The target was a reverse transcriptase zinc-binding domain-containing protein from Paniceae.

Target sequence: MEDIGHIFVSCPRAREVWRRLGILPGMEICTYPWLVGRSLGLPSSTHMDVVLLILWHIWKARNAAIFDKHVMSSADVLRRTTQDMDSWRCRYKRYAEEWDVWRGYIAGCI

Starting minibinder sequence: NSKRIMLKIMAMFAKFKYLEYPERFSSQDEAVEDAIDAFRLAAIKIGVYSKEAEKELRELLEKAVREAYEELKRRQ

A model of the two together, with the target as the first chain:
């Protein structure tokens, strides 16, 4: 049975995504996942929403590998994250510039 | 099982977003609906959406957001 630490920290799929983002998460993600990536110094106003979206796509990539036998690269995970950031952007009208800073950073890690 | 984990994470994020930015939501219901909206956008796009999952998430969200609301009241 897989758990939060395996899905989001120790799994090679997850480790490569975090490495591309310049993040080295530990087991604290199991308790405080919204704190992941605070050291990047990116806009705090949209931080929680962006991190949640990254976790969502790591989770999706894990499911694709296990249930569909379809392996996604870490670059594919980040690319899909930016695509969803584009789809989600209208939810963040008050923070559009901050959202775009995050989007540009992630795109640069593809 | 891992789907339930992801729903719990979403509820946790909603709770702490309400604690951190209470001015963004005019009501507990608004905070719950914001998280449900995000779930629908993410889940439908990748084909994992179900009414059952949304109902489960809503129950988790209502509890989590209420906890945040009570904490904010306690701080005042």
């Amino acid at each position: 049975m897989e758990d939060i630490g395996h899905i989001f920290v120790s799994c090679p799929r997850a480790r490569e995504v975090w490495r591309r983002l310049g993040i080295l998460p530990g087991m604290e993600i199991c308790t405080y996942p919204w704190l992941v990536g605070r050291s990047l110094g990116l806009p705090s106003s949209t931080h929680m929403d962006v991190v949640l979206l990254i976790l969502w796509h790591i989770w999706k990539a894990r499911n694709a590998a296990i249930f569909d036998k379809h392996v996604m690269s870490s670059a594919d995970v980040l690319r899909r994250t930016t695509q969803d950031m584009d789809s989600w952007r209208c939810r963040y009208k008050r923070y559009a510039e901050e959202w775009d800073v995050w989007r540009g950073y992630i795109a640069g890690c593809i | 099982n891992s789907k339930r984990i992801m729903l719990k994470i979403m509820a946790m994020f909603a709770k702490f977003k309400y604690l951190e930015y209470p001015e963004r939501f005019s009501s507990q219901d608004e905070a719950v609906e914001d998280a449900i909206d995000a779930f629908r956008l993410a889940a439908i796009k990748i084909g994992v959406y179900s009414k059952e999952a949304e109902k489960e998430l809503r129950e988790l969200l209502e509890k989590a957001v209420r906890e945040a609301y009570e904490e904010l009241k306690r701080r005042q």

All structures and binding effects were computed predictions, not measurements.

In trial 1, the F13Y variant's predicted affinity rose above that of the starting design. In the binder's first helix, Phe13 had rested against target Pro33, Trp34, Met48, Val51, Leu52 and Leu55. Tyr13 touched Met48, Asp49 and Leu52 and formed hydrogen bonds to target Asp49 and Arg91. Its hydroxyl probably suited the polar edge of this greasy patch. The variant became the working design.

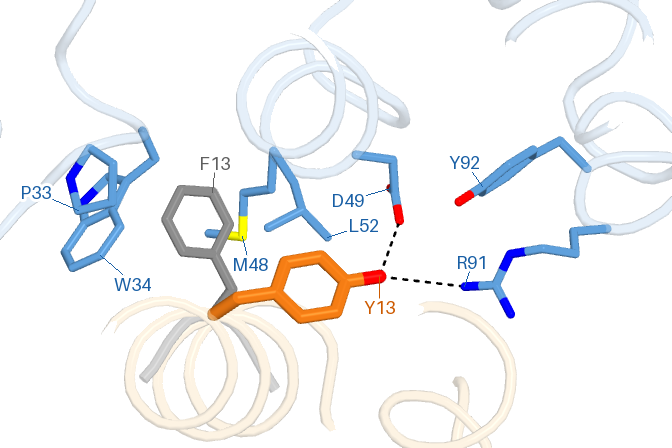
F13Y near target Met48, Asp49, Leu52 and Arg91, with the old side chain gray, the new one orange and target residues blue. Throughout, dashed lines are the polar contacts of just the one model drawn; the text follows the consensus of the predictions, so the two can differ.

In trial 2, M6I, M12F and F16E together were predicted to impair binding severely. These first-helix positions had all supplied packing: Met6 against target Trp56 and Trp59, Met12 against target Thr31, and Phe16 against target Tyr32 and Trp34. The variant could not be placed reliably on the target, so its contacts offered no explanation, and it was dropped.

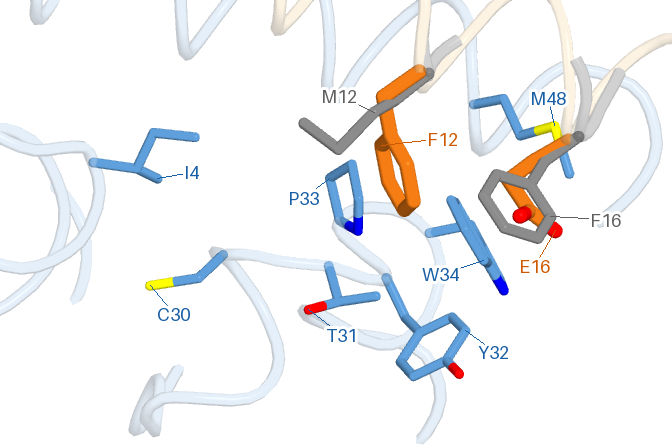
M12F and F16E, laid onto the earlier design's pose, near target Thr31, Tyr32 and Trp34.

With the working design as the baseline, I5Y, M6S and F16Y in trial 3 greatly lowered predicted affinity. Binder Ile5 had lain against target Asp3 and Ile7, while binder Met6 and Phe16 met aromatic rings. Again no dependable bound arrangement emerged. Both rejected sets had replaced Met6 and Phe16, but neither isolated a cause.

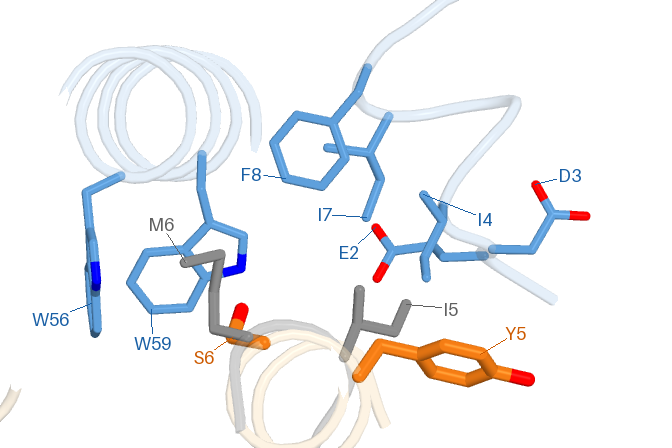
I5Y and M6S, laid onto the earlier design's pose, near target Asp3, Ile7, Trp56 and Trp59.

In trial 4, the L41I variant's predicted affinity sank far below that of the working design. Both side chains, on the binder's second helix, touched target Trp88 and Arg91. Binder Lys45 gained a hydrogen bond to target Ser87, while binder Tyr13 lost its bond to Arg91. Branching nearer the backbone may have disturbed that arginine, though the contacts hardly explained so large a drop. Leu41 stayed.

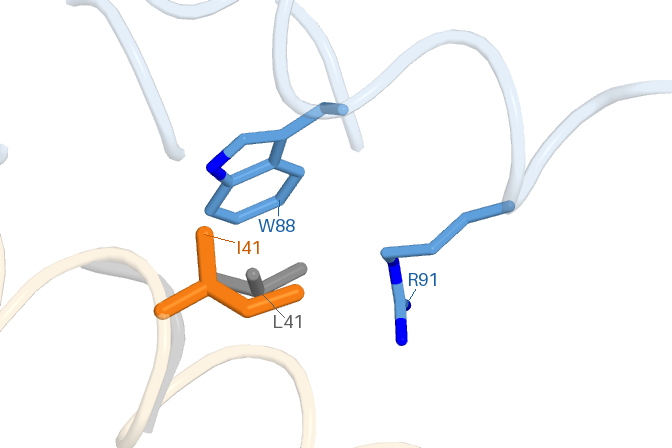
L41I beside target Trp88 and Arg91.

In trial 5, K17Y was predicted to weaken binding greatly. Lys17, in the binder's first helix, had formed a salt bridge with target Asp49. Tyrosine kept the contact with target Met48, hydrogen-bonded to Asp49 and removed a positive charge near target Arg91, but it could not pair charges with the aspartate. That loss probably mattered, perhaps along with binder Met10 leaving target Leu52. Lys17 was retained.

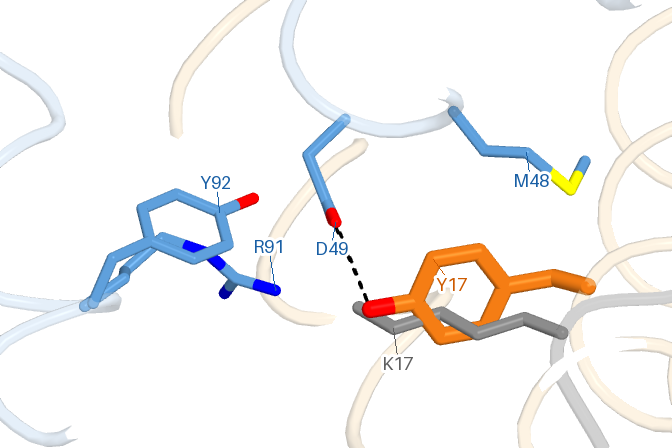
K17Y beside target Met48, Asp49 and Arg91.

Against the working design, A42M in trial 6 kept predicted affinity near baseline. Ala42, in the binder's second helix, had touched target Trp56, and methionine also reached target Asp84 and Trp88. There seemed to be room for a longer side chain, but the added contact brought no clear benefit, and alanine stayed.

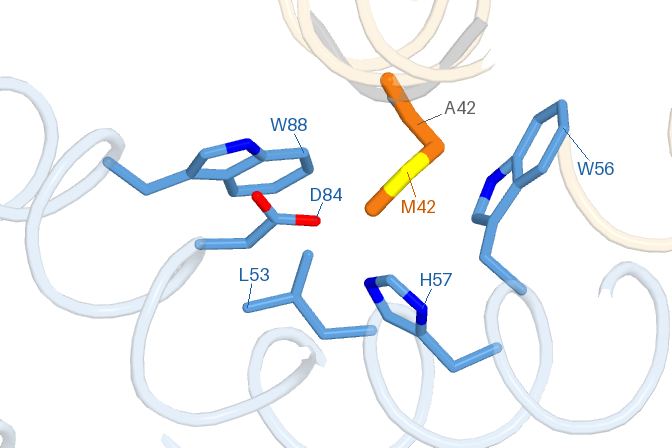
A42M beside target Trp56, Asp84 and Trp88.

In trial 7, the variant with M12K, R24E and K45E fell far below the working design in predicted affinity. Binder Lys12 left target Thr31 for Trp34 and the Cys30 backbone. In the binder's loop, Glu24 kept a hydrogen bond to target Tyr95 and paired with target Arg94, but lost the bond to the target's Ser45 backbone. Binder Glu45 put a like charge beside target Asp84, where lysine had formed a salt bridge. That repulsion was one plausible cost, and none of the replacements was kept.

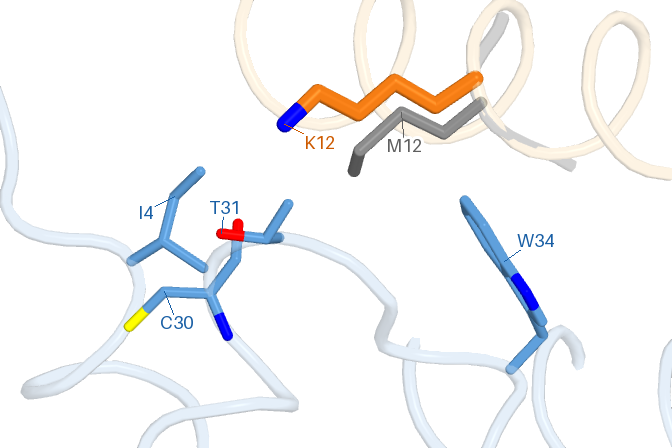
M12K beside target Cys30, Thr31 and Trp34.

In trial 8, M10F, F16R and L41E were predicted to impair binding heavily. Binder Phe10 kept methionine's contacts with target Leu52 and Trp56, and binder Arg16 exchanged target Tyr32 for Met48. Binder Glu41 touched target Trp88 but no longer Arg91, while binder Tyr13 lost its hydrogen bonds to target Asp49 and Arg91. Disruption around Arg91 may have contributed, as with L41I. The set was discarded.

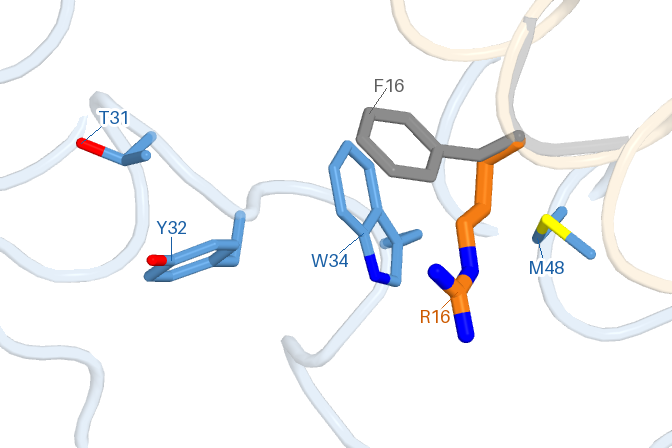
F16R beside target Tyr32, Trp34 and Met48.

Relative to the working design, Y13F and K45E in trial 9 sharply lowered predicted affinity. Without its hydroxyl, binder residue 13 could not hydrogen-bond to target Asp49 or Arg91. Binder Glu45 formed a salt bridge with target Lys60 in place of lysine's with Asp84, and binder Met10 lost its packing. Undoing the first trial's gain probably explained part of the drop, and the working design stood.

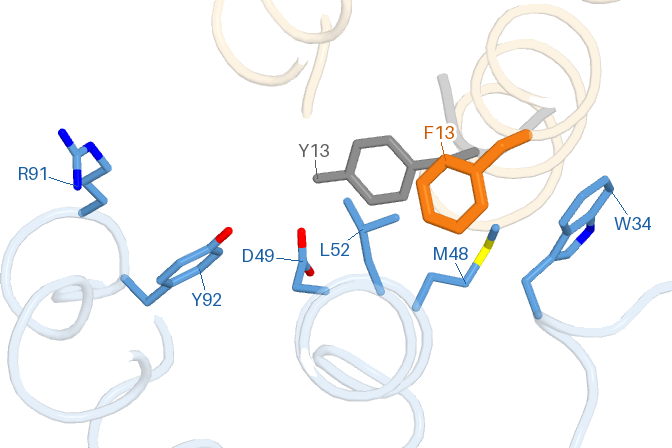
Y13F beside target Trp34, Asp49, Leu52 and Arg91.

In trial 10, the predicted affinity of the F39I and A43R variant sank far below that of the working design. In the binder's second helix, Phe39 had leaned on target Trp56, whereas Ile39 made no lasting target contact. Arg43, like the alanine before it, only grazed that ring. Binder Met10 also left Trp56, and binder Lys45 lost its salt bridge. Thinner packing around the tryptophan may have outweighed new backbone hydrogen bonds nearby. Neither replacement was kept.

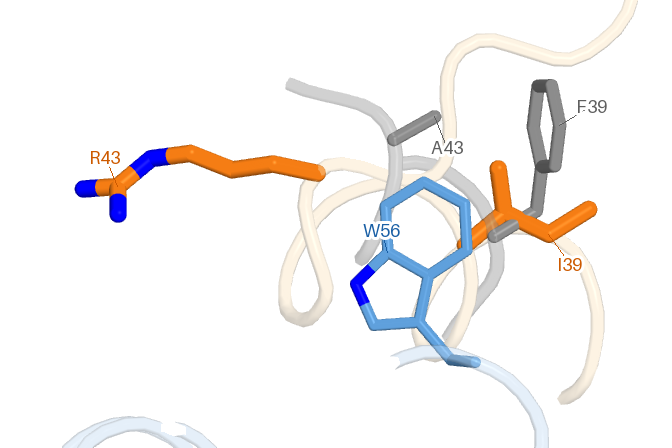
A43R and F39I beside target Trp56.

In trial 11, F16Q and L41M were predicted to improve binding. Binder Gln16 kept phenylalanine's contacts with target Tyr32 and Trp34 and added Met48, so a ring appeared unnecessary there. Binder Met41 kept target Trp88 and Arg91 and reached Ser87. Flexible side chains may have followed these surfaces more closely, though neither replacement could be credited alone. Both entered the working design.

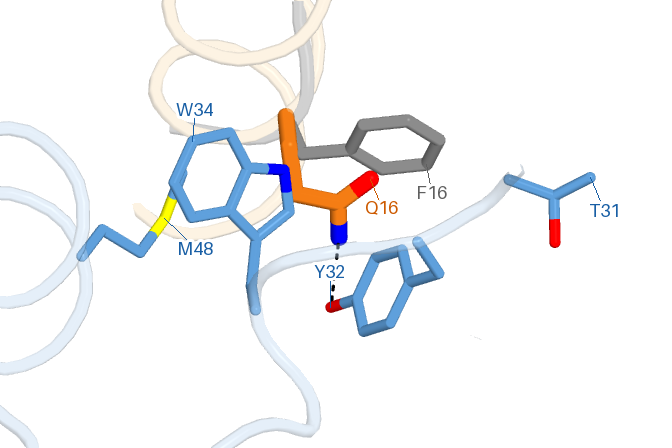
F16Q beside target Tyr32, Trp34 and Met48.

With the updated working design as the baseline, M12W and E20T in trial 12 lowered predicted affinity. Binder Met12 had touched target Thr31 and Pro33, while tryptophan spread across Ile4, Cys30, Pro33 and Trp34. Binder Thr20 settled against target Met48, where glutamate had only brushed Met48 and Arg38. Binder Ile5 and Ile9 lost contact with target Ile7 and Ile4, respectively, suggesting that the bulky ring displaced neighbouring packing. The pair was set aside.

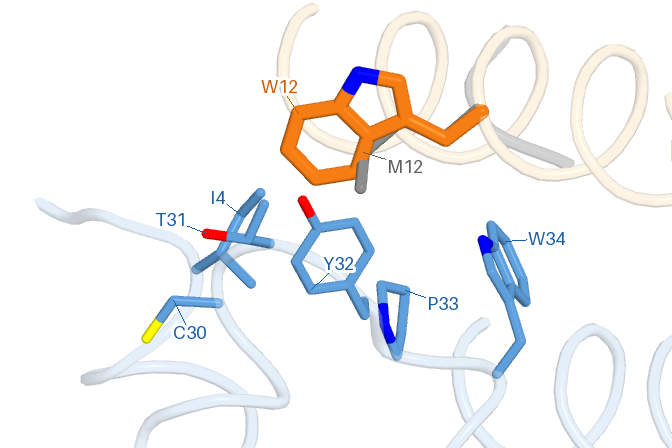
M12W beside target Ile4, Cys30, Pro33 and Trp34.

In trial 13, the variant with Y13L, M41L and I46D rose above the working design in predicted affinity. Binder Leu13 gave up the hydrogen bond to target Asp49 and nestled against Pro33, Trp34 and Leu52. Binder residue 41 returned to leucine and released target Ser87. In the second helix, Ile46 had lain against target Trp56, Trp59 and Lys60. Asp46 kept the packing and backbone hydrogen bond with Lys60 and hydrogen-bonded to Trp56, despite sitting near target Asp84. That new bond or a snug fit for Leu13 may have offset the losses. All three replacements were carried forward.

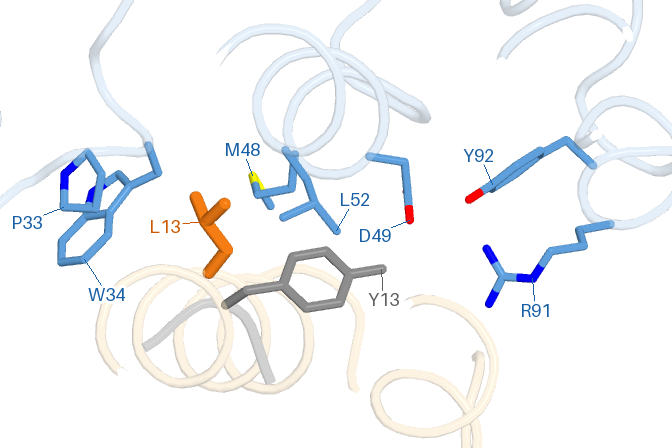
Y13L beside target Pro33, Trp34, Asp49 and Leu52.

In trial 14, A38G and A43I were predicted to impair binding. Binder Ala38 had rested on target Trp88, which glycine scarcely reached, and binder Ile43 touched target Trp56 as alanine had. Binder Asp46 traded its Trp56 hydrogen bond for a salt bridge with target Lys60, and binder Asp37 lost one with target Arg91. Glycine may have cost both packing and helix stability, though it was not tested alone. Both alanines stayed.

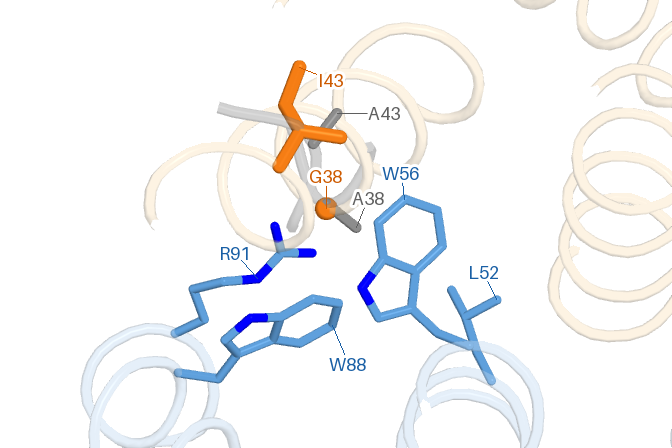
A38G and A43I beside target Trp56, Trp88 and Arg91.

Compared with the working design, M6S, Y21S and L41W in trial 15 greatly lowered predicted affinity. Binder Met6 had spanned target Leu55, Trp56 and Trp59, but serine reached only Trp59. In the binder's loop, Ser21 lost tyrosine's contact with target Met48 and its hydrogen bond to the Ser44 backbone. Binder Trp41 added target Ser87 and Cys90. The serines were probably too short, although the tryptophan's bulk could also have hurt. The set was rejected.

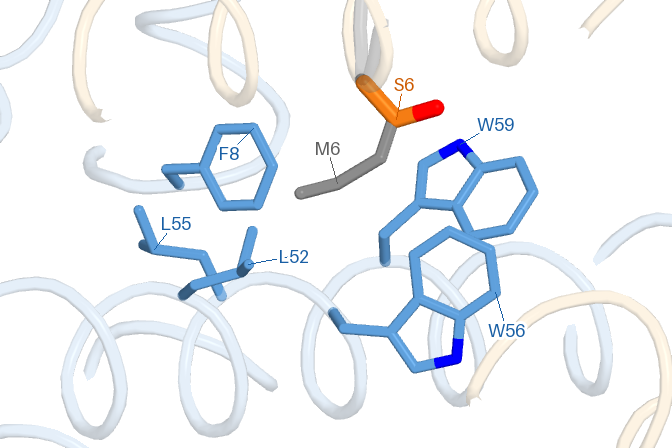
M6S beside target Leu55, Trp56 and Trp59.

In trial 16, the predicted affinity of the L41F and D46E variant fell below that of the working design. Binder Phe41 added target Ser87 to leucine's contacts. Binder Glu46 formed a salt bridge with target Lys60 and remained near Asp84, but lost aspartate's hydrogen bonds to Trp56 and Lys60. The shorter acid may have had the better reach, or the ring may have fitted poorly. Neither replacement was adopted.

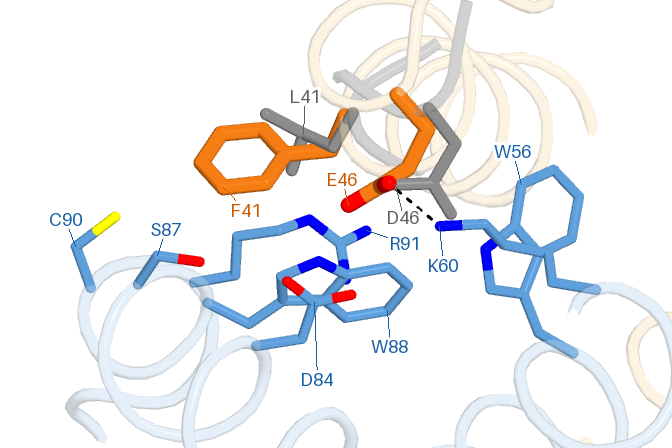
D46E and L41F beside target Trp56, Lys60, Asp84, Trp88 and Arg91.

In trial 17, A38N was predicted to make little difference to binding. Binder Asn38 kept alanine's contact with target Trp88, reached Leu52 and hydrogen-bonded to Asp49 and Arg91. Meanwhile, binder Asp37 lost its salt bridge with Arg91, and binder Tyr21 left target Met48. Gains and losses apparently cancelled, and Ala38 stayed.

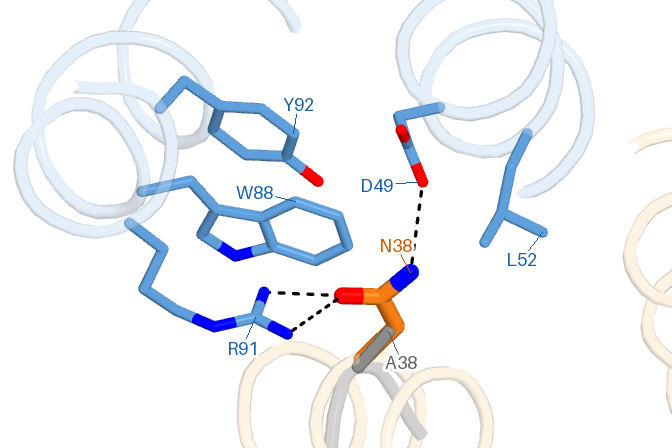
A38N beside target Asp49, Leu52, Trp88 and Arg91.

The best design overall was that of trial 13. It differed from the start by F13L, F16Q and I46D and was predicted to bind far better, with a confidently modelled interface.

Final sequence: NSKRIMLKIMAMLAKQKYLEYPERFSSQDEAVEDAIDAFRLAAIKDGVYSKEAEKELRELLEKAVREAYEELKRRQ

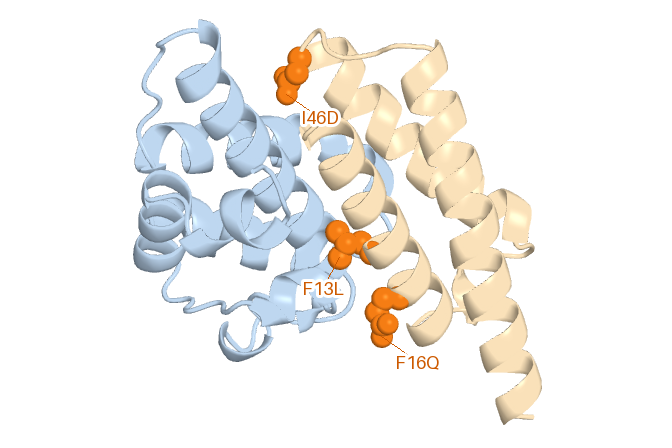
The final complex, with the target pale blue, the binder pale orange and side chains that differ from the start as orange spheres.

The predictions favored a binder that covered the target's exposed tryptophans and neighbouring greasy residues with moderately sized side chains. On the binder's first helix, that meant Met6 against target Trp56 and Trp59, with Leu13 and Gln16 against target Trp34. Where position 13 was aromatic, tyrosine was preferred to phenylalanine. On the second helix, the favored designs kept Phe39 and set Ala38 and a leucine or methionine at 41 against target Trp88. Around this core, they placed binder Lys17 opposite target Asp49, Lys45 opposite target Asp84 and Asp46 by target Trp56 and Lys60, while the binder's Tyr21 and Arg24 reached the target backbone.

The clearest things to avoid, each tested alone, were isoleucine at binder position 41 and tyrosine in place of Lys17. Combined replacements also argued, less directly, against shortening Met6 or Tyr21, reversing the charge at 45, and putting large rings at 12 or 41. Extra contacts from positions 38 and 42 were tolerated but brought no predicted gain.